Interviewer: What is the target, and where is the binder meant to sit?

Designer: It is an Xre family antitoxin from an Acinetobacter toxin-antitoxin system. The site is a largely helical surface mixing hydrophobic and polar residues.

Interviewer: The target sequence is: MSSIAIQPDPKTFLAQAVFKAADQLGLSKTQLTSLIGWELNTIQQMENSAKLDPSSPQGESALLLIRLYQGLSAQMSDDPEWISNFMNTFNTASGDIPVQQIQTREGLVKVLNIVEAIKNR

The starting nanobody is: QVQLQESGGGLVAAGGSLRLSCAASGNTSNIKIMGWYRQAPGKERELVASIIGRSIILYADSVKGRFTISRDNAKNTVYLAMASLKPEDTAVYYCAASKGEFTNIDTIFRGDMDYWGQGTQVTVSS

Structure prediction before any mutation:
Amino acid sequence: MSSIAIQPDPKTFLAQAVFKAADQLGLSKTQLTSLIGWELNTIQQMENSAKLDPSSPQGESALLLIRLYQGLSAQMSDDPEWISNFMNTFNTASGDIPVQQIQTREGLVKVLNIVEAIKNR
Amino acid sequence: QVQLQESGGGLVAAGGSLRLSCAASGNTSNIKIMGWYRQAPGKERELVASIIGRSIILYADSVKGRFTISRDNAKNTVYLAMASLKPEDTAVYYCAASKGEFTNIDTIFRGDMDYWGQGTQVTVSS
């Protein structure tokens, strides 16, 4: 009987986590491709067997997206209305609507910084 | 600052079920990750299940389909429902929580969590 690693593979884990985070933040798969840089067909094919290298540019963006979800989820009782309202309402501190803003890495960092400033004060 | 209290462990026959609970108290704001780990005698502590926020859930391959992690937001409590228990599941089970960010996957994978409970023994007899 061969011994197989029982622990999750980090690349598989990251891929699964980013798809769930995007869904929870209200990003469509098309909007996720704008941030990650994957082709839409690639995302659709990869959901069951996807791997995402945490050290790649795509992996770094995925980690930031998951971190944004963590910050929003931790603030309230995981109220879906609150997260949706935050993501879809113009934010004066970030200067734009967060869900539009996070489709680029630079915008994602800006929104993340605002959320983490609220959480960690 | 955060205290974690596990309950629900015990002795159970193979094939049986148990439900572990972990209540968080103290300064529980900003807890971003909660999870269950286990340590069998003579072995390293290993991840069993983790929950990030409310809905991002990870399981160790050895427990997929048998264990379910869940969180009661109103009570700051996380649960581990264990079914189809095997003697190999015998271990001390620890609740853990972190205020750290998810950007370090090793936090979850390697158990670099900020807060730990005292552990609850689960023993599965053959």
């Amino acid at each position: 009987m061969s011994s197989i690693a029982i622990q999750p593979d980090p690349k598989t884990f990251l891929a699964q986590a980013v798809f769930k985070a995007a869904d929870q933040l209200g990003l469509s798969k098309t909007q996720l491709t704008s941030l990650i840089g994957w082709e839409l067909n690639t995302i659709q094919q990869m959901e069951n067997s996807a791997k995402l290298d945490p050290s790649s540019p795509q992996g770094e963006s995925a980690l930031l997206l998951i971190r944004l979800y963590q910050g929003l989820s931790a603030q309230m009782s995981d109220d879906p209305e609150w997260i949706s309202n935050f993501m879809n309402t113009f934010n004066t501190a970030s200067g734009d609507i967060p869900v539009q803003q996070i489709q680029t890495r630079e915008g994602l960092v800006k929104v993340l910084n605002i959320v983490e400033a609220i959480k960690n004060r | 600052q955060v205290q974690l209290q596990e309950s629900g462990g015990g002795l159970v026959a193979a094939g049986g079920s148990l439900r572990l609970s972990c209540a968080a108290s103290g300064n529980t704001s900003n807890i971003k990750i909660m999870g269950w780990y286990r340590q069998a005698p003579g072995k390293e502590r290993e991840l069993v299940a983790s929950i990030i926020g409310r809905s991002i859930i990870l399981y160790a391959d050895s427990v997929k389909g048998r264990f379910t992690i869940s969180r009661d937001n109103a009570k700051n409590t996380v649960y581990l429902a264990m079914a189809s228990l095997k003697p190999e599941d015998t271990a001390v089970y620890y609740c853990a929580a972190s205020k750290g960010e998810f950007t370090n996957i090793d936090t979850i994978f390697r158990g670099d969590m900020d807060y730990w409970g005292q552990g609850t023994q689960v023993t599965v007899s053959s």

Designer: Numbering runs sequentially along each chain, without an antibody scheme. Every structure and binding outcome here is computed rather than measured.

Interviewer: Does the R54T+L58P+F109Y mutant gain or lose affinity?

Designer: Binder Arg54 starts out hydrogen-bonded to target Tyr69 and Asp78, while Leu58 and Phe109 touch target Phe13 and Pro8, respectively. The mutant is predicted to lose affinity. No reliable binding arrangement emerges, so the cause is uncertain, though proline may distort the CDR2 strand.

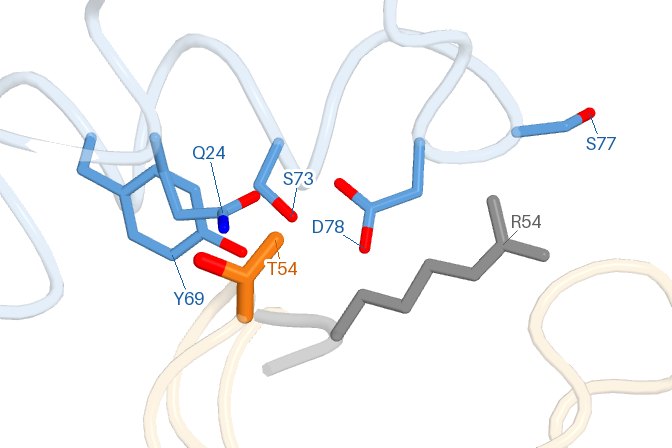
R54T is overlaid on the earlier pose, with the old side chain gray, the new one orange and target residues, including Tyr69 and Asp78, blue. These views use one predicted model apiece and draw its polar contacts as dashes; the text counts only contacts that most of the models share.

Interviewer: Which way does binding move with K32S+F102W?

Designer: Binder Lys32 touches target Gln70. Binder Phe102 lies against target Phe13, Leu63, Ile66 and Gln70, with a backbone hydrogen bond to that glutamine. Predicted binding stays about flat, so the start remains the running best. Ser32 keeps its contact, but Trp102 only grazes Gln70. The contacts don't explain why that costs so little.

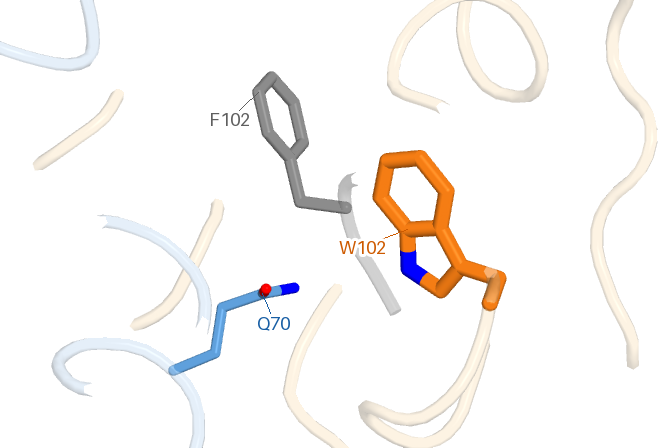
F102W is shown beside target Gln70, with the old binder overlaid on the new pose.

Interviewer: Briefly, K32Q+F102I+F109I and binding?

Designer: These replace the same two residues plus the ring on target Pro8. Predicted binding improves greatly, making this the running best. Gln32 touches target Gln70, Ile102 keeps its predecessor's partners except Phe13, and Ile109 spans target Pro8, Pro10 and Phe13. Binder Leu47 and Leu58 also gain contacts. Smaller hydrophobic side chains may let the surfaces settle closer, though no substitution earns the credit alone.

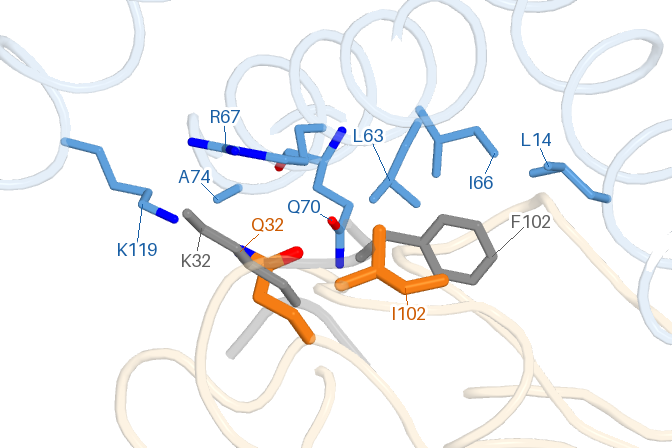
F102I+K32Q is shown with target Leu63, Ile66 and Gln70.

Interviewer: Is S55G+D106N a stronger binder?

Designer: Binder Ser55 touches target Gln24 and bonds through its backbone to target Tyr69; Asp106 rests on target Pro10. Yes, it is predicted to be stronger, and both substitutions carry forward. Gly55 keeps only the backbone bond, Asn106 stays on Pro10, and binder Gly100 gains a backbone bond to target Gln70. Added flexibility or the removed charge might help the loops settle.

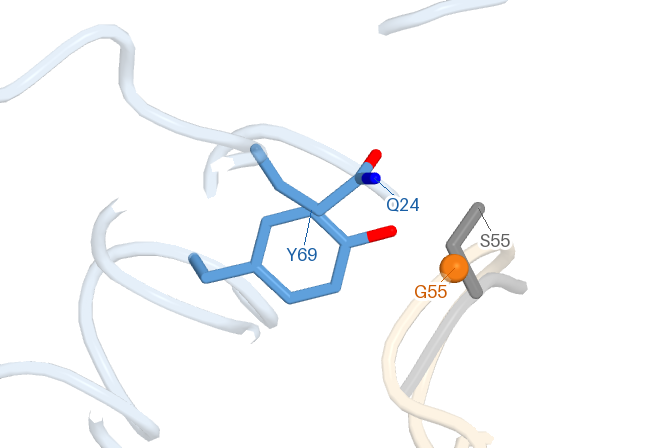
S55G is shown with target Gln24 and Tyr69.

Interviewer: Is G53S+I57N+I108L a gain or a loss?

Designer: The old residues make only glancing contact: Gly53 with target Tyr69 and Ser73, Ile57 with target Lys20, and Ile108 with target Phe13. Seemingly a loss, by prediction. Ser53 meets target Tyr69 and Gln70, and Asn57's backbone bonds to Lys20, but Leu108 has no lasting partner. Binder Arg54 and Gly55 lose backbone bonds, perhaps because serine displaces their turn.

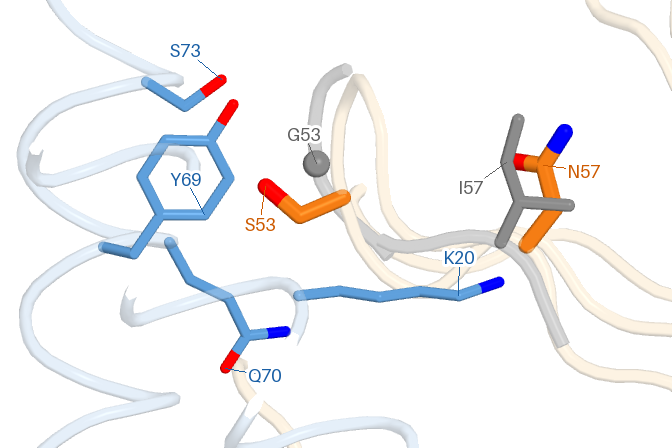
G53S+I57N is shown with target Lys20, Tyr69 and Gln70.

Interviewer: Does L58S+I102F+I109F gain or lose affinity against the running best?

Designer: Binder Leu58 covers target Phe13, Gln16 and Ala17, and the isoleucines cover the target's Leu63 and Pro10 patches. Predicted affinity drops sharply. Ser58 retains only Phe13, Phe102 stops packing against target Gln70 but keeps its backbone bond, and Phe109 leaves Phe13. Poorer hydrophobic coverage is a plausible cause.

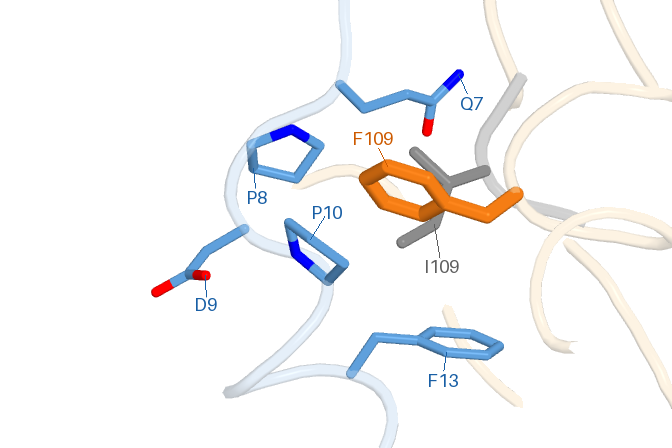
I109F is shown with target Pro8, Pro10 and Phe13.

Interviewer: Which way does binding move with R54Y+I102F+I105R?

Designer: Binder Arg54 now bonds to target Tyr69, Ser73 and Met76. Ile102 sits on target Leu63, Ile66 and Gln70, and Ile105 on target Pro10, Phe13 and Leu14. Predicted binding moves steeply downward, with no dependable pose. Putting arginine's charge on a hydrophobic patch may contribute.

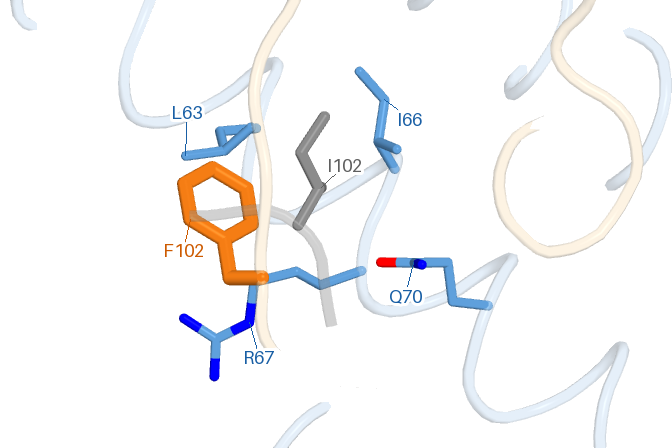
I102F is overlaid on the earlier pose near target Leu63, Ile66 and Gln70.

Interviewer: What does I52T+Y59I+I102L do to binding?

Designer: Binder Ile52 and Ile102 both lean on target Gln70, while Tyr59 brushes target Phe13. It badly impairs predicted binding. The mutant cannot be placed confidently, so contacts can't tell us whether leucine's different branching or the CDR2 changes matter more.

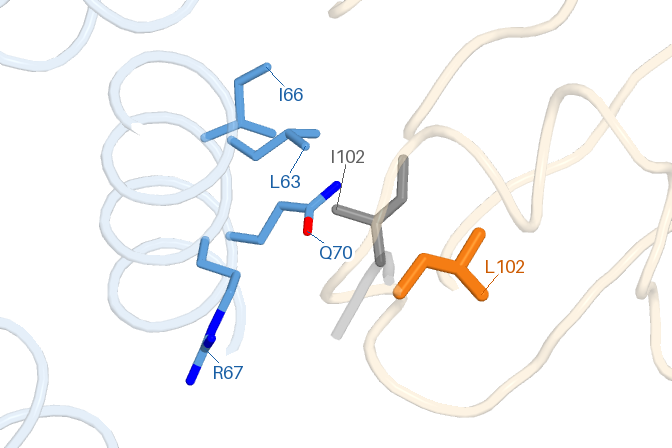
I102L is shown with target Leu63, Ile66 and Gln70.

Interviewer: Is R54P+G55I+G100S a stronger binder?

Designer: All three old residues make backbone bonds, Arg54 and Gly55 to target Tyr69 and Gly100 to target Gln70. No, it is predicted to be far weaker. Binder Pro54 touches target Tyr69 and Ser73 without hydrogen bonds, Ile55 keeps its bond and reaches target Gln24, and Ser100 hardly meets Gln70. Proline lacks a backbone NH, which could explain part of the loss.

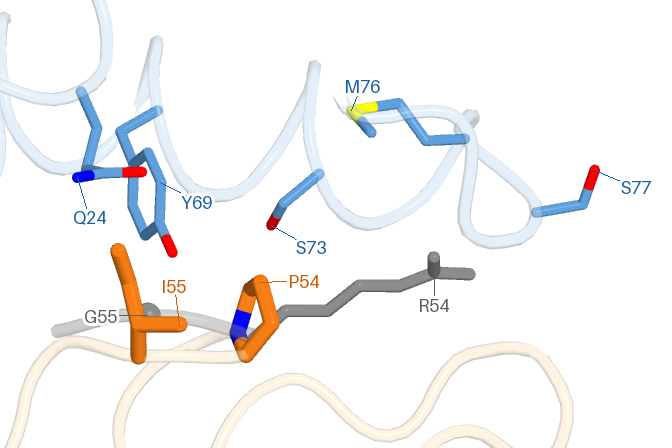
R54P+G55I is shown with target Gln24, Tyr69 and Ser73.

Interviewer: In your view, is G53L+Y59A a gain or a loss?

Designer: Binder Gly53 skims target Tyr69 and Ser73, as Tyr59 does target Phe13. Seemingly a large predicted loss, with no trustworthy pose. Leucine may crowd the turn, or losing tyrosine may loosen the nanobody's own packing.

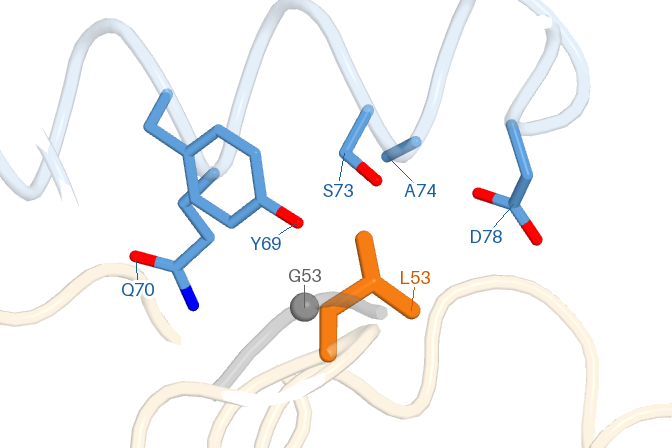
G53L is shown with target Tyr69, Gln70 and Ser73.

Interviewer: Does G55A+I56V+E101V gain or lose affinity?

Designer: Binder Gly55 bonds to target Tyr69, and Ile56 nestles among target Ala17, Lys20, Ala21 and Tyr69. Binder Glu101 touches target Arg67 and pairs with Lys119, close to the target's like-charged Glu116. Neither gain nor loss is predicted, so the running best stands. Ala55 adds target Gln24, Val56 keeps the same partners, and Val101 touches target Arg67 and Gln70. Relieved repulsion may offset the lost salt bridge.

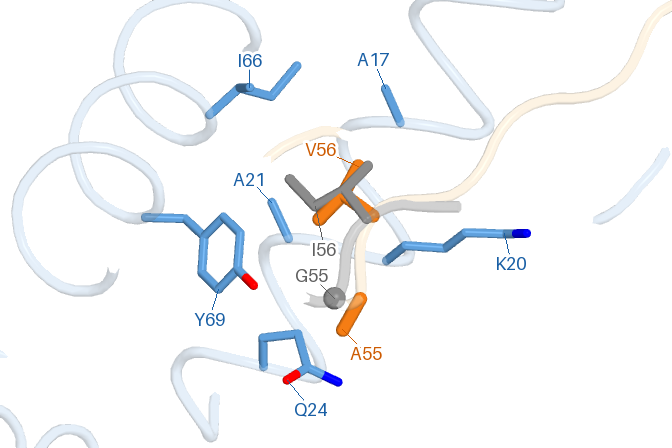
I56V+G55A is shown with target Lys20, Ala21, Gln24 and Tyr69.

Interviewer: Which direction does binding take with N30S+Q32K+I57E?

Designer: Binder Gln32 touches target Gln70, while Asn30 and Ile57 just reach target Lys119 and Lys20, respectively. Modelled binding stays about level, and nothing carries forward. Ser30 has no stable contact, Glu57 remains marginal, and Lys32 meets target Ala74 near the positive Lys119. These side chains seem to lie on a tolerant rim.

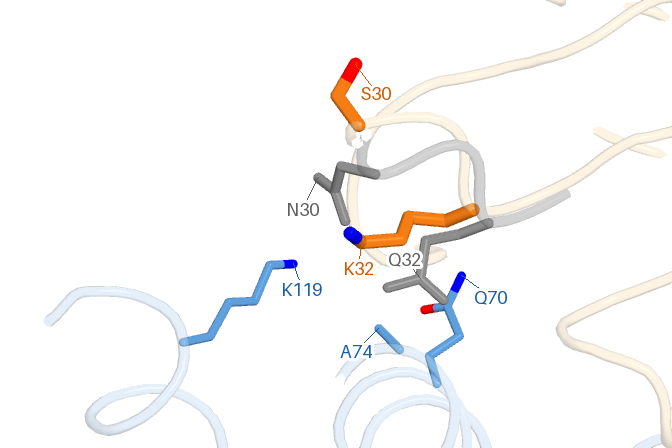
Q32K+N30S is shown with target Gln70, Ala74 and Lys119.

Interviewer: Briefly, R54L+I102H and binding?

Designer: Binder Arg54 holds target Tyr69, Ser73 and Met76, and Ile102 covers target Leu63, Ile66 and Gln70. Predicted binding is severely impaired. Leu54 shifts to target Asp78, His102 makes no lasting contact, and binder Gly100 loses its bond. A polar ring probably suits the Leu63 patch poorly, though Leu54 may share the blame.

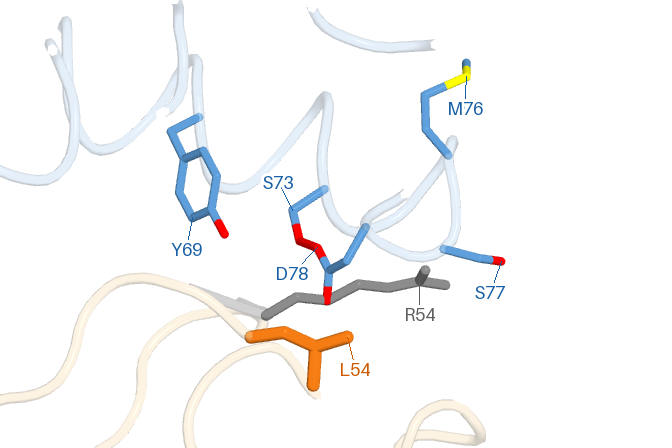
R54L is shown with target Tyr69, Met76 and Asp78.

Interviewer: Is I56V+I57A+T103S a stronger binder?

Designer: Binder Ile56 contacts target Ala17, Lys20, Ala21 and Tyr69, while Ile57 grazes target Lys20 and Thr103 grazes target Leu63. Yes, it is predicted to be stronger and becomes the running best. Val56 gives up Ala17, Ala57 gains a backbone bond to Lys20, and Ser103 stays marginal. Binder Gln32 and Lys75 gain hydrogen bonds to target Gln70 and Ser73, respectively. Trimming CDR2 may allow a closer approach, although Val56 also appeared in a neutral mutant.

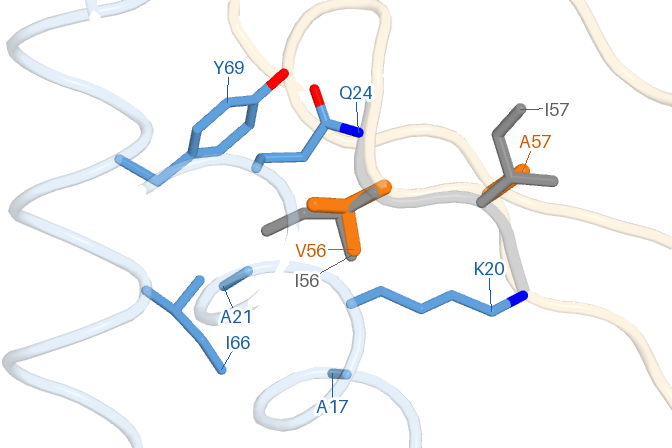
I56V+I57A is shown with target Ala17, Lys20 and Tyr69.

Interviewer: Is G53N+R54Y+I102F a gain or a loss?

Designer: Binder Gly53 skims target Tyr69, Ser73 and Asp78, Arg54 now forms a salt bridge with that aspartate, and Ile102 meets target Leu63 and Gln70. Seemingly a heavy loss in the prediction. No convincing pose remains to explain it, though crowding and the missing salt bridge are candidates.

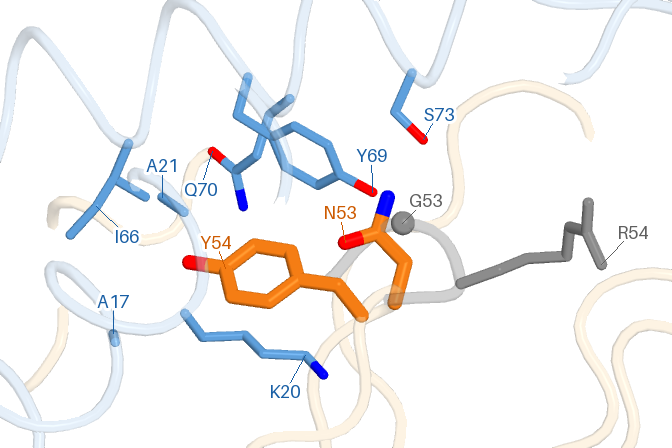
R54Y+G53N is shown with target Tyr69, Gln70 and Ser73.

Interviewer: Which design is best overall?

Designer: The one carrying K32Q+S55G+I56V+I57A+F102I+T103S+D106N+F109I, which has a confidently modelled interface and is predicted to bind far better than the start: QVQLQESGGGLVAAGGSLRLSCAASGNTSNIQIMGWYRQAPGKERELVASIIGRGVALYADSVKGRFTISRDNAKNTVYLAMASLKPEDTAVYYCAASKGEISNINTIIRGDMDYWGQGTQVTVSS

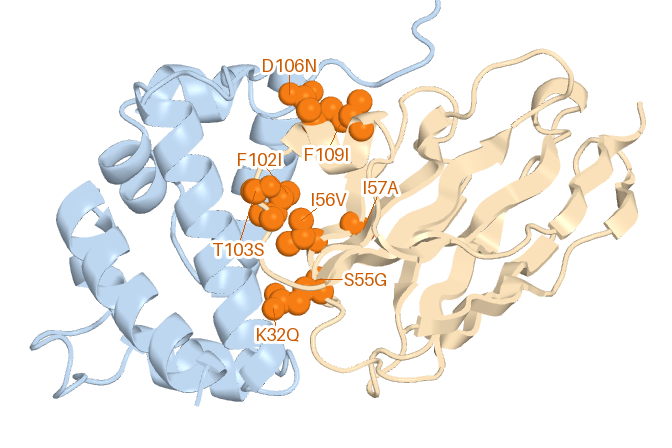
The final complex is shown with the target pale blue, the binder pale orange and side chains that differ from the start as orange spheres.

Interviewer: What does this target want from a binder?

Designer: The predictions favor aliphatic side chains on its hydrophobic patches: binder Ile102 against target Leu63 and neighboring Gln70, and binder Leu47, Leu58, Ile105, Ile108 and Ile109 around target Phe13. They also favor a compact CDR2, with Gly53, a small residue at 55, valine or isoleucine at 56, and backbone bonds to target Tyr69 and Lys20. Binder Arg54 pairs with target Asp78, while Gln32 and the backbones of Gly100 and Ile102 hydrogen-bond to target Gln70.

They argue against rings at binder position 102, enlarging Gly53, replacing Arg54, or putting polar residues at 58 or 105. Since every mutant combines substitutions, each of these preferences remains an inference.